# Fitting a nanobody to 6-carboxy-5,6,7,8-tetrahydropterin synthase

How do you cover a small nonpolar patch surrounded by charge? This site on 6-carboxy-5,6,7,8-tetrahydropterin synthase offers a valine and a proline on a helix, with lysines, an aspartate and exposed backbone nearby. A binder has to fit that surface while finding partners for the polar groups it takes away from water. All structures and binding effects here are computed, not measured.

Target: MISCTRKIEFDAAHRVVGHQGKCYKLHGHRYIVEATFVAKELSDIGMVIDFSDIKEKLGGWVGKNWDHNAILNISDKILGDQISSNIEQTIYYMDQNPTAENMAKHLLHVICPQLFKDSGIKCIKIRLYETPNCYAEAEKQ

Starting nanobody: QVQLVESGGGLVQVGGSLRLSCVVSGSTFALSLVGWYRQAPGKRREMVADIDAQDDADYAGSVKGRFTISRDNAKKTSYLQMNNVKPEDTGVYYCRLYLTLTYWGQGTQVTVSS

Folding the sequences together gives this model.
């Protein structure tokens, strides 16, 4: 199996609705995404393996949607609307708390399949660091 | 406005087969993650299967090898083929469409009788 892992870094704020500690408050991380891609299985000779698009497509998406942004649960729309109206910022909403696990699952199961829909590669694993030593990981079976 | 309509539920005998359909309107179906969930009486709604925009399917362990999820982007429809059904498959089956936010259907009842 031939694979390629790409590292993408971004800065974002988030909070966890219902958390009983500091994560209840809006705060930021320097996130690191390690995304592992494989070529789709070749049944016949002639498929071209192309990993060159990972930085442009996934890195571009992260840069546009998450980098220098706030990532909030959609249930937190009151907070998000206050930020958007006061400083003209487009909040990224998720339908679950934006924990590292849920963010990794979101990239793996929704965003990467969209971005690479017609490509010869697919994402099989996302590792998302919130700090240098703490990460969440989502992987396809 | 996004709407999901499930159909195909009903009574099925143990070991039998049933095919559920979920027709989606008002969205970009082809880019979505589409899933099927079920809820038995008194239990939490649980994932059964999903299929992403690259047609990569994933299944709960309890249904793997017996159920098959598929999608038809031209018809904006997802199918759940249920084979070799068991009593524990009884419940309300919900279609889920996930783009950036989640949309749910109303559910369709599946009852497995002996």
């Amino acid at each position: 199996m031939i694979s390629c892992t790409r590292k993408i870094e971004f800065d974002a704020a988030h909070r966890v609705v219902g958390h009983q500690g500091k994560c209840y408050k809006l705060h930021g991380h320097r996130y690191i995404v390690e995304a592992t891609f494989v070529a789709k299985e070749l049944s016949d000779i002639g498929m071209v393996i192309d990993f060159s698009d990972i930085k442009e497509k996934l890195g571009g998406w992260v840069g546009k949607n998450w980098d220098h942004n706030a990532i909030l649960n959609i249930s937190d729309k009151i907070l998000g609307d206050q930020i958007s109206s006061n400083i003209e910022q487009t909040i990224y909403y998720m339908d679950q708390n934006p924990t590292a696990e849920n963010m990794a699952k979101h990239l793996l199961h929704v965003i990467c399949p969209q971005l690479f829909k017609d490509s010869g590669i697919k994402c099989i694993k996302i590792r998302l660091y919130e700090t240098p030593n703490c990460y969440a990981e989502a992987e396809k079976q | 406005q996004v709407q999901l309509v499930e159909s195909g539920g009903g009574l099925v005998q143990v070991g039998g087969s049933l095919r559920l359909s979920c027709v989606v309107s008002g969205s970009t179906f082809a880019l979505s993650l589409v899933g099927w969930y079920r809820q038995a009486p008194g239990k939490r709604r649980e994932m059964v299967a999903d299929i992403d925009a690259q047609d990569d399917a994933d299944y709960a362990g309890s249904v793997k090898g017996r159920f098959t999820i598929s999608r038809d982007n031209a018809k904006k429809t997802s199918y759940l083929q249920m084979n070799n059904v068991k009593p524990e498959d009884t419940g309300v089956y919900y279609c889920r469409l996930y783009l950036t936010l989640t949309y749910w259907g109303q559910g369709t009842q599946v009852t497995v009788s002996s």

Numbering is sequential along each chain and follows no antibody scheme.

The nanobody begins with all three binding loops engaged. CDR1 meets target Val110, Gln114 and Lys117. CDR2 covers target Pro113 and pairs with Lys122 and Lys140, while CDR3 reaches target Ile74, Asp95, His106 and Val110. Each mutant is made from the running best and compared with it.

## p.Ala30Val/p.Leu33Ile

With two branched replacements in CDR1, the predicted effect is negative. Binder Ala30 originally grazes target Lys117, and Leu33 rests on target Val110. The mutant cannot be placed reliably, so its contacts are unknown, and neither edit can be singled out.

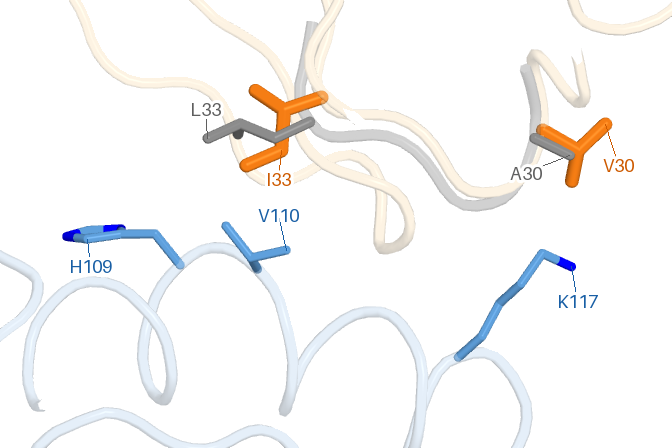
The p.Ala30Val/p.Leu33Ile edits, with old side chains in gray, new ones in orange, and target His109, Val110 and Lys117 in blue. These views use one predicted model apiece and draw its polar contacts as dashes; the text counts only contacts that most of the models share.

## p.Ala53Gln

Lengthening this CDR2 side chain has a strongly negative predicted effect. The alanine sits against target Pro113, whereas glutamine yields no dependable pose. A likely explanation is that there is room for little more than a methyl group.

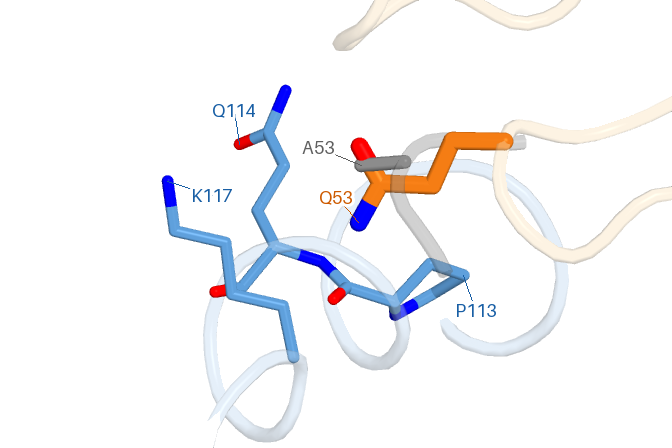
The p.Ala53Gln edit beside target Pro113, Gln114 and Lys117.

## p.Thr102Ala

Trimming this CDR3 threonine has a positive predicted effect, and the mutant becomes the running best. Alanine gives up the side-chain hydrogen bond to target Asp95 but keeps the backbone one. Meanwhile, the backbone of binder Leu99 gains a hydrogen bond to target Gln114, suggesting that the smaller residue lets the loop settle differently.

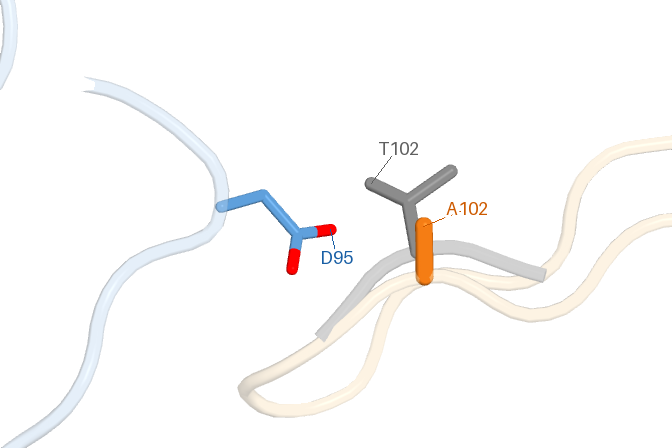
The p.Thr102Ala edit next to target Asp95.

## p.Asp52Trp/p.Asp56Glu/p.Ala102Ile

Three side chains grow across CDR2 and CDR3, and the predicted effect is strongly negative. In the running best, both aspartates form salt bridges with target Lys140, binder Asp56 also pairs with target Lys122, and binder Ala102 bonds through its backbone to target Asp95. The mutant has no trustworthy pose. Lost charge and added bulk are both plausible causes.

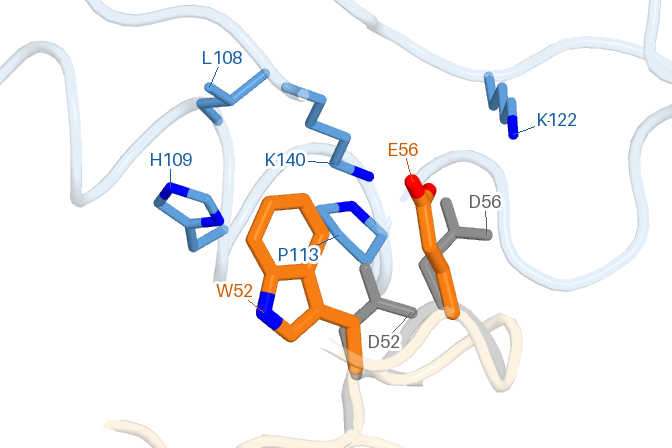
The p.Asp52Trp/p.Asp56Glu edits laid onto the earlier pose, near target Pro113, Lys122 and Lys140.

## p.Asp52Pro

For proline alone at this CDR2 position, the prediction is sharply negative. Aspartate lies against target Pro113 and pairs with target Lys140, but the mutant finds no convincing placement. Proline removes the charge and constrains the backbone, and either could matter.

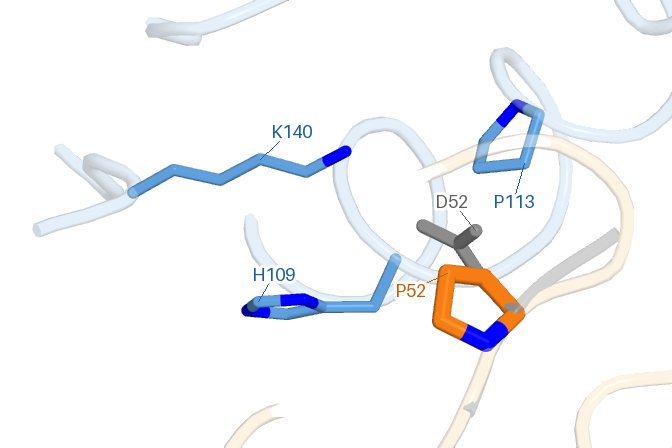
The p.Asp52Pro edit laid onto the earlier pose, with target His109, Pro113 and Lys140.

## p.Ala30Ser/p.Asp58Glu

A hydroxyl in CDR1 and a longer acid in CDR2 give a positive predicted effect, and both carry forward. Binder Ser30 only brushes target Lys117, as alanine does. Binder Asp58 has no stable contact, but Glu58 reaches target Gln141, touching it and hydrogen bonding to its backbone. The extra methylene may supply the necessary reach.

Elsewhere, binder Ala53 gains a backbone hydrogen bond to target Lys117, and binder Tyr98 bonds to target Asp95. The backbone bonds from binder Leu99 and Ala102 disappear.

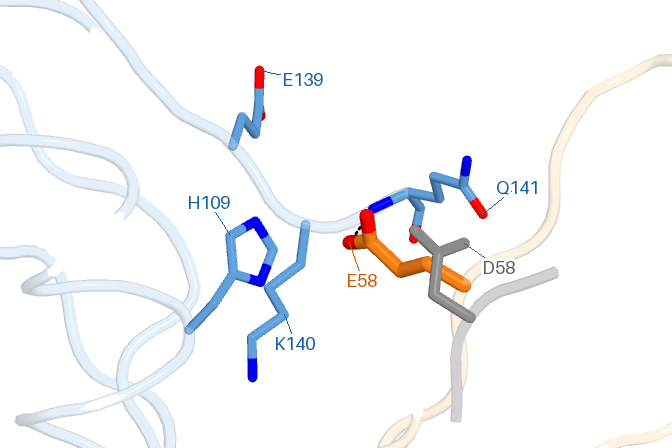
The p.Asp58Glu edit among target His109, Glu139, Lys140 and Gln141.

## p.Leu101Tyr

An aromatic ring at this CDR3 position has a roughly neutral predicted effect, so leucine stays. Leucine touches target Ile74 and Asp95, while tyrosine keeps only the Ile74 contact. Binder Tyr98 also loses its hydrogen bond to target Asp95, apparently at little cost.

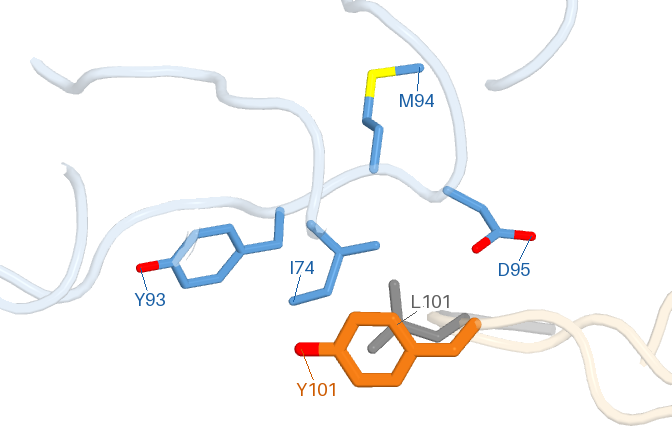
The p.Leu101Tyr edit with target Ile74, Tyr93, Met94 and Asp95.

## p.Glu58Asp/p.Leu101Ala/p.Ala102Thr

Two reversions and a shortened leucine together have a strongly negative predicted effect. Binder Asp58 loses target Gln141 and merely skims target His109. Binder Ala101 lets go of target Ile74 and Asp95. Although binder Thr102 hydrogen bonds to that aspartate, binder Tyr98 loses its hold on it. The cost may be spread over several edits.

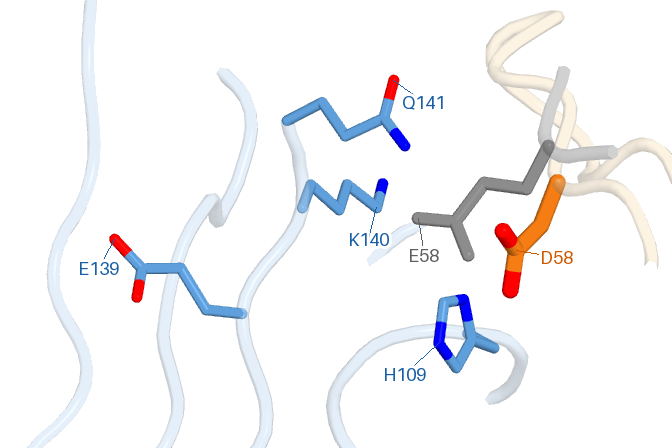
The p.Glu58Asp edit near target His109, Lys140 and Gln141.

## p.Ser30Pro/p.Asp52Glu

Proline enters CDR1 as a CDR2 acid lengthens, with a markedly negative predicted effect. Beforehand, the serine hardly meets target Lys117, while the aspartate engages target Pro113 and Lys140. No reliable pose emerges afterward. Preserving the charge is not enough for this pair, though the proline could be responsible.

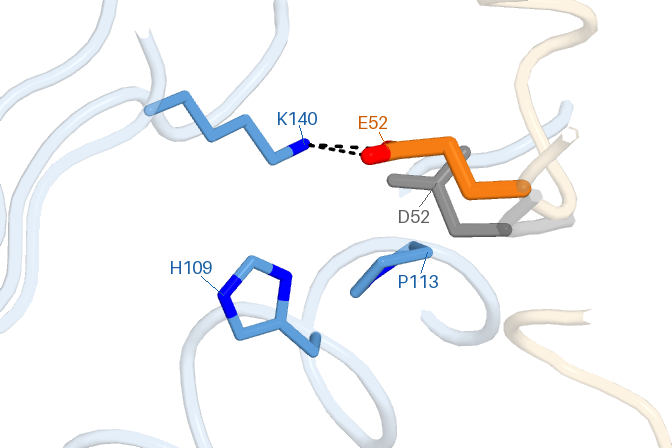
The p.Asp52Glu edit beside target His109, Pro113 and Lys140.

## p.Ala53Tyr

When tyrosine replaces this CDR2 alanine, the predicted effect is strongly negative. Alanine fits against target Pro113 and bonds through its backbone to target Lys117, while the mutant's placement is uncertain. Together with the glutamine result, this suggests a tight space.

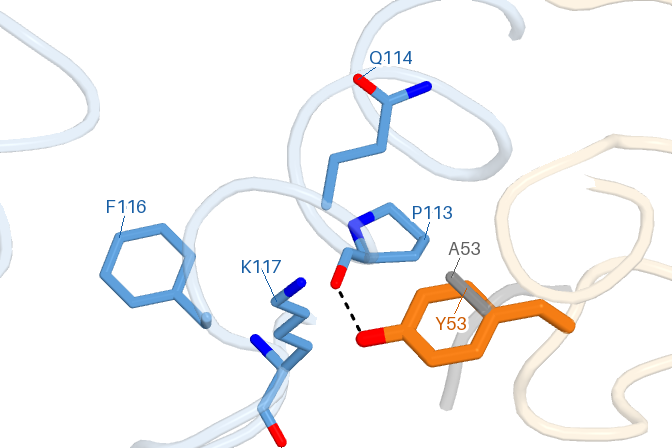
The p.Ala53Tyr edit with target Pro113, Gln114, Phe116 and Lys117.

## p.Asp52Glu/p.Tyr59Pro

These two CDR2 edits produce a large negative predicted effect. Binder Glu52 keeps the contact with target Pro113 and the salt bridge to Lys140, even adding a hydrogen bond to target His109. However, binder Pro59 loses tyrosine's backbone hydrogen bond to target Gln141, and binder Tyr98 loses its bond to target Asp95. Proline may distort the backbone, or the longer acid may fit awkwardly.

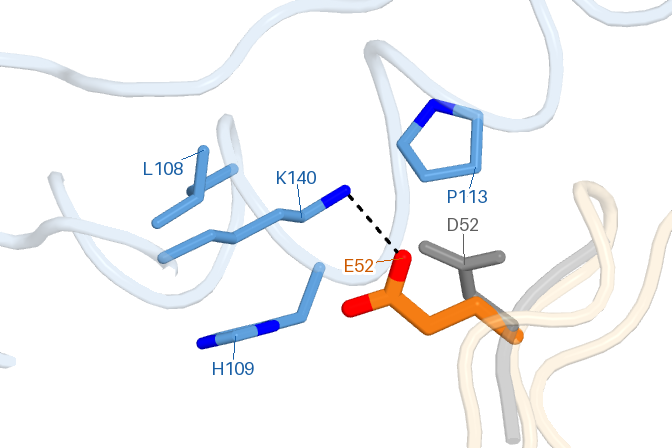
The p.Asp52Glu edit among target Leu108, His109, Pro113 and Lys140.

## p.Glu58Asp

Shortening this CDR2 acid by itself has a negative predicted effect. Glutamate reaches the backbone of target Gln141, whereas aspartate makes no lasting contact. Because the charge is unchanged, this isolated reversion points to length as the useful property.

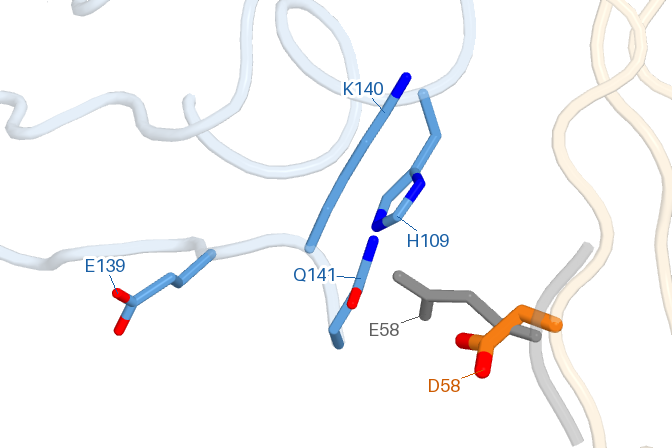
The p.Glu58Asp edit with target His109, Glu139, Lys140 and Gln141.

## p.Tyr98Gln

Swapping this CDR3 ring for an amide has a positive predicted effect, giving a new running best. Tyrosine touches target Asp95, His106 and Val110 and hydrogen bonds to the aspartate. Glutamine retains only Val110, but backbone hydrogen bonds return from binder Leu99 to target Gln114 and from binder Ala102 to target Asp95. The slimmer side chain may let the loop lie closer.

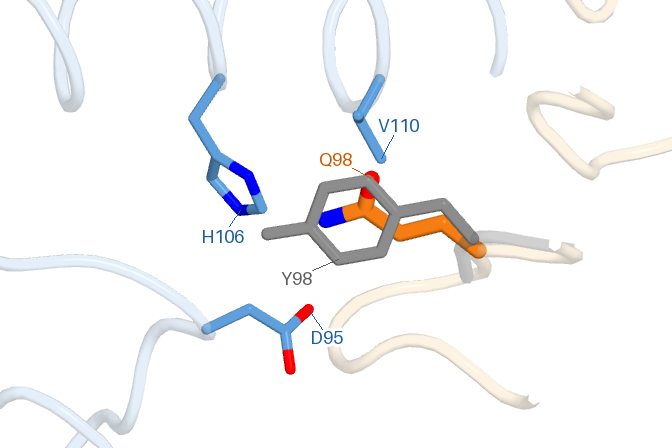
The p.Tyr98Gln edit beside target Asp95, His106 and Val110.

## p.Asp52Gly

Removing this CDR2 side chain is predicted to have a strongly negative effect. The contact with target Pro113 and the salt bridge to Lys140 vanish, and the nanobody adopts a different pose, with glycine just grazing target Gln114. The aspartate seems to help set the binder's orientation.

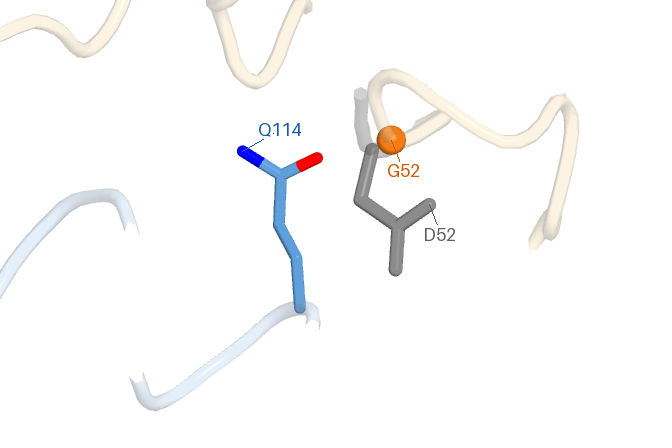
The p.Asp52Gly edit near target Gln114, with the old binder laid onto the new pose.

## p.Ser30Leu/p.Asp52Trp

With larger hydrophobic residues in CDR1 and CDR2, the predicted effect is heavily negative. The serine has only a glancing contact with target Lys117, but the aspartate holds target Pro113 and Lys140. The mutant cannot be positioned with confidence. Losing the acid is the likelier cause, given the single edits there.

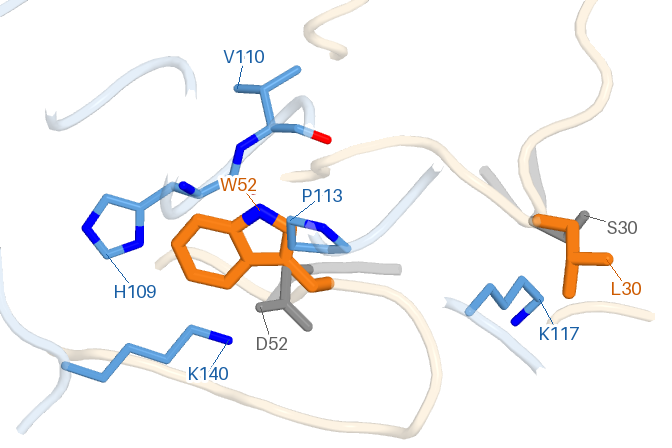
The p.Ser30Leu/p.Asp52Trp edits laid onto the earlier pose, near target Pro113, Lys117 and Lys140.

## p.Leu31Ser/p.Leu33Asn

Making both CDR1 leucines polar has a strongly negative predicted effect. Binder residue 31 trades its packing and backbone hydrogen bond with target Gln114 for contact with Lys117. Binder residue 33 leaves target Val110 to bond with the backbone of His109. CDR3 gains contacts, but CDR2 loses hydrogen bonds to target Lys117 and Gln141. One or both leucines probably help seat the nanobody on the helix.

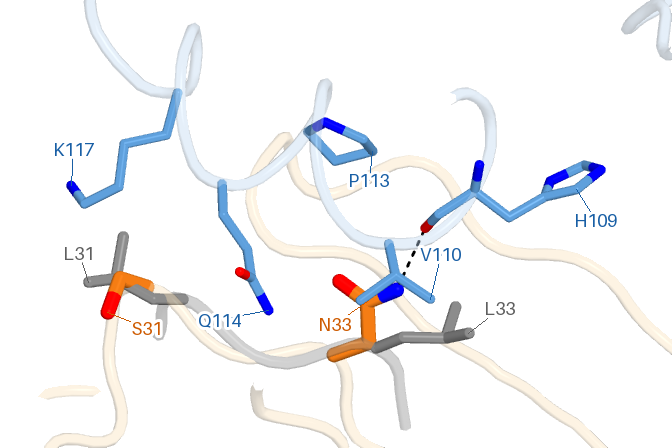
The p.Leu31Ser/p.Leu33Asn edits with target His109, Val110, Gln114 and Lys117.

## p.Ser32Ala/p.Tyr59Phe/p.Thr100Gln

One edit in each loop yields a positive predicted effect, and all three are kept. Binder residue 32 has no stable contact either way, and Phe59 loses tyrosine's faint touch on target Gln141. Binder Thr100 only skims target Tyr92, Asp95 and His106, whereas Gln100 rests on target Tyr92 and hydrogen bonds to the backbone of Tyr93. That reach could explain the gain, but no mutant isolates it.

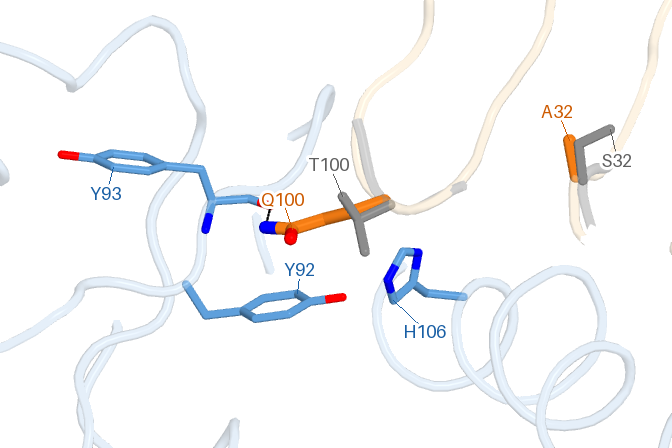
The p.Ser32Ala/p.Thr100Gln edits with target Tyr92, Tyr93 and His106.

## What this target wants

The overall best carries p.Ala30Ser/p.Ser32Ala/p.Asp58Glu/p.Tyr59Phe/p.Tyr98Gln/p.Thr100Gln/p.Thr102Ala. It is predicted to be far better than the start, with a confidently modelled interface.

Final nanobody: QVQLVESGGGLVQVGGSLRLSCVVSGSTFSLALVGWYRQAPGKRREMVADIDAQDDAEFAGSVKGRFTISRDNAKKTSYLQMNNVKPEDTGVYYCRLQLQLAYWGQGTQVTVSS

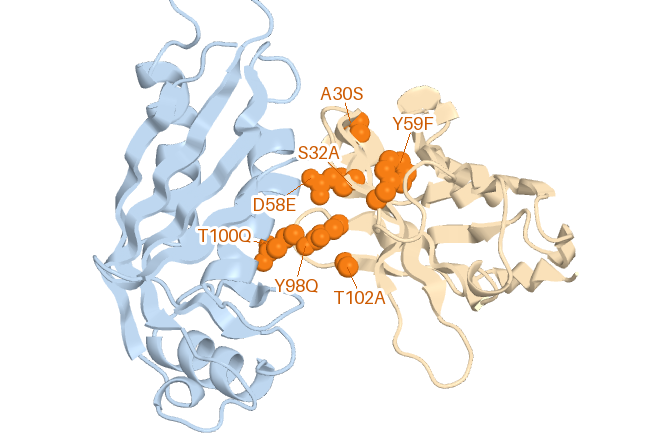
The final complex, with the target in pale blue, the binder in pale orange and side chains that differ from the start as orange spheres.

The predictions favor an acidic, closely fitted CDR2. Binder Asp52 pairs with target Lys140, and a small Ala53 sits on target Pro113. Binder position 58 favors glutamate over aspartate, although its final contact is with target His109 rather than Gln141. Binder Gln54 bonds to the target backbone and binder Asp56 bridges target Lys122 and Lys140, but neither is tested alone.

In CDR1, the models favor keeping leucines at 31 and 33 against target Gln114 and Val110. In CDR3, they prefer glutamine to tyrosine at 98 and alanine to threonine at 102, both accompanied by gains in backbone hydrogen bonding. Binder Arg96 pairs with target Asp95 and binder Gln100 reaches target Tyr92 and Tyr93, while binder position 101 accepts leucine or tyrosine against target Ile74.

The predictions argue against replacing binder Asp52, enlarging Ala53, shortening Glu58 or making both CDR1 leucines polar. Every mutant that introduces proline also fares much worse, though each alters binder Asp52 as well.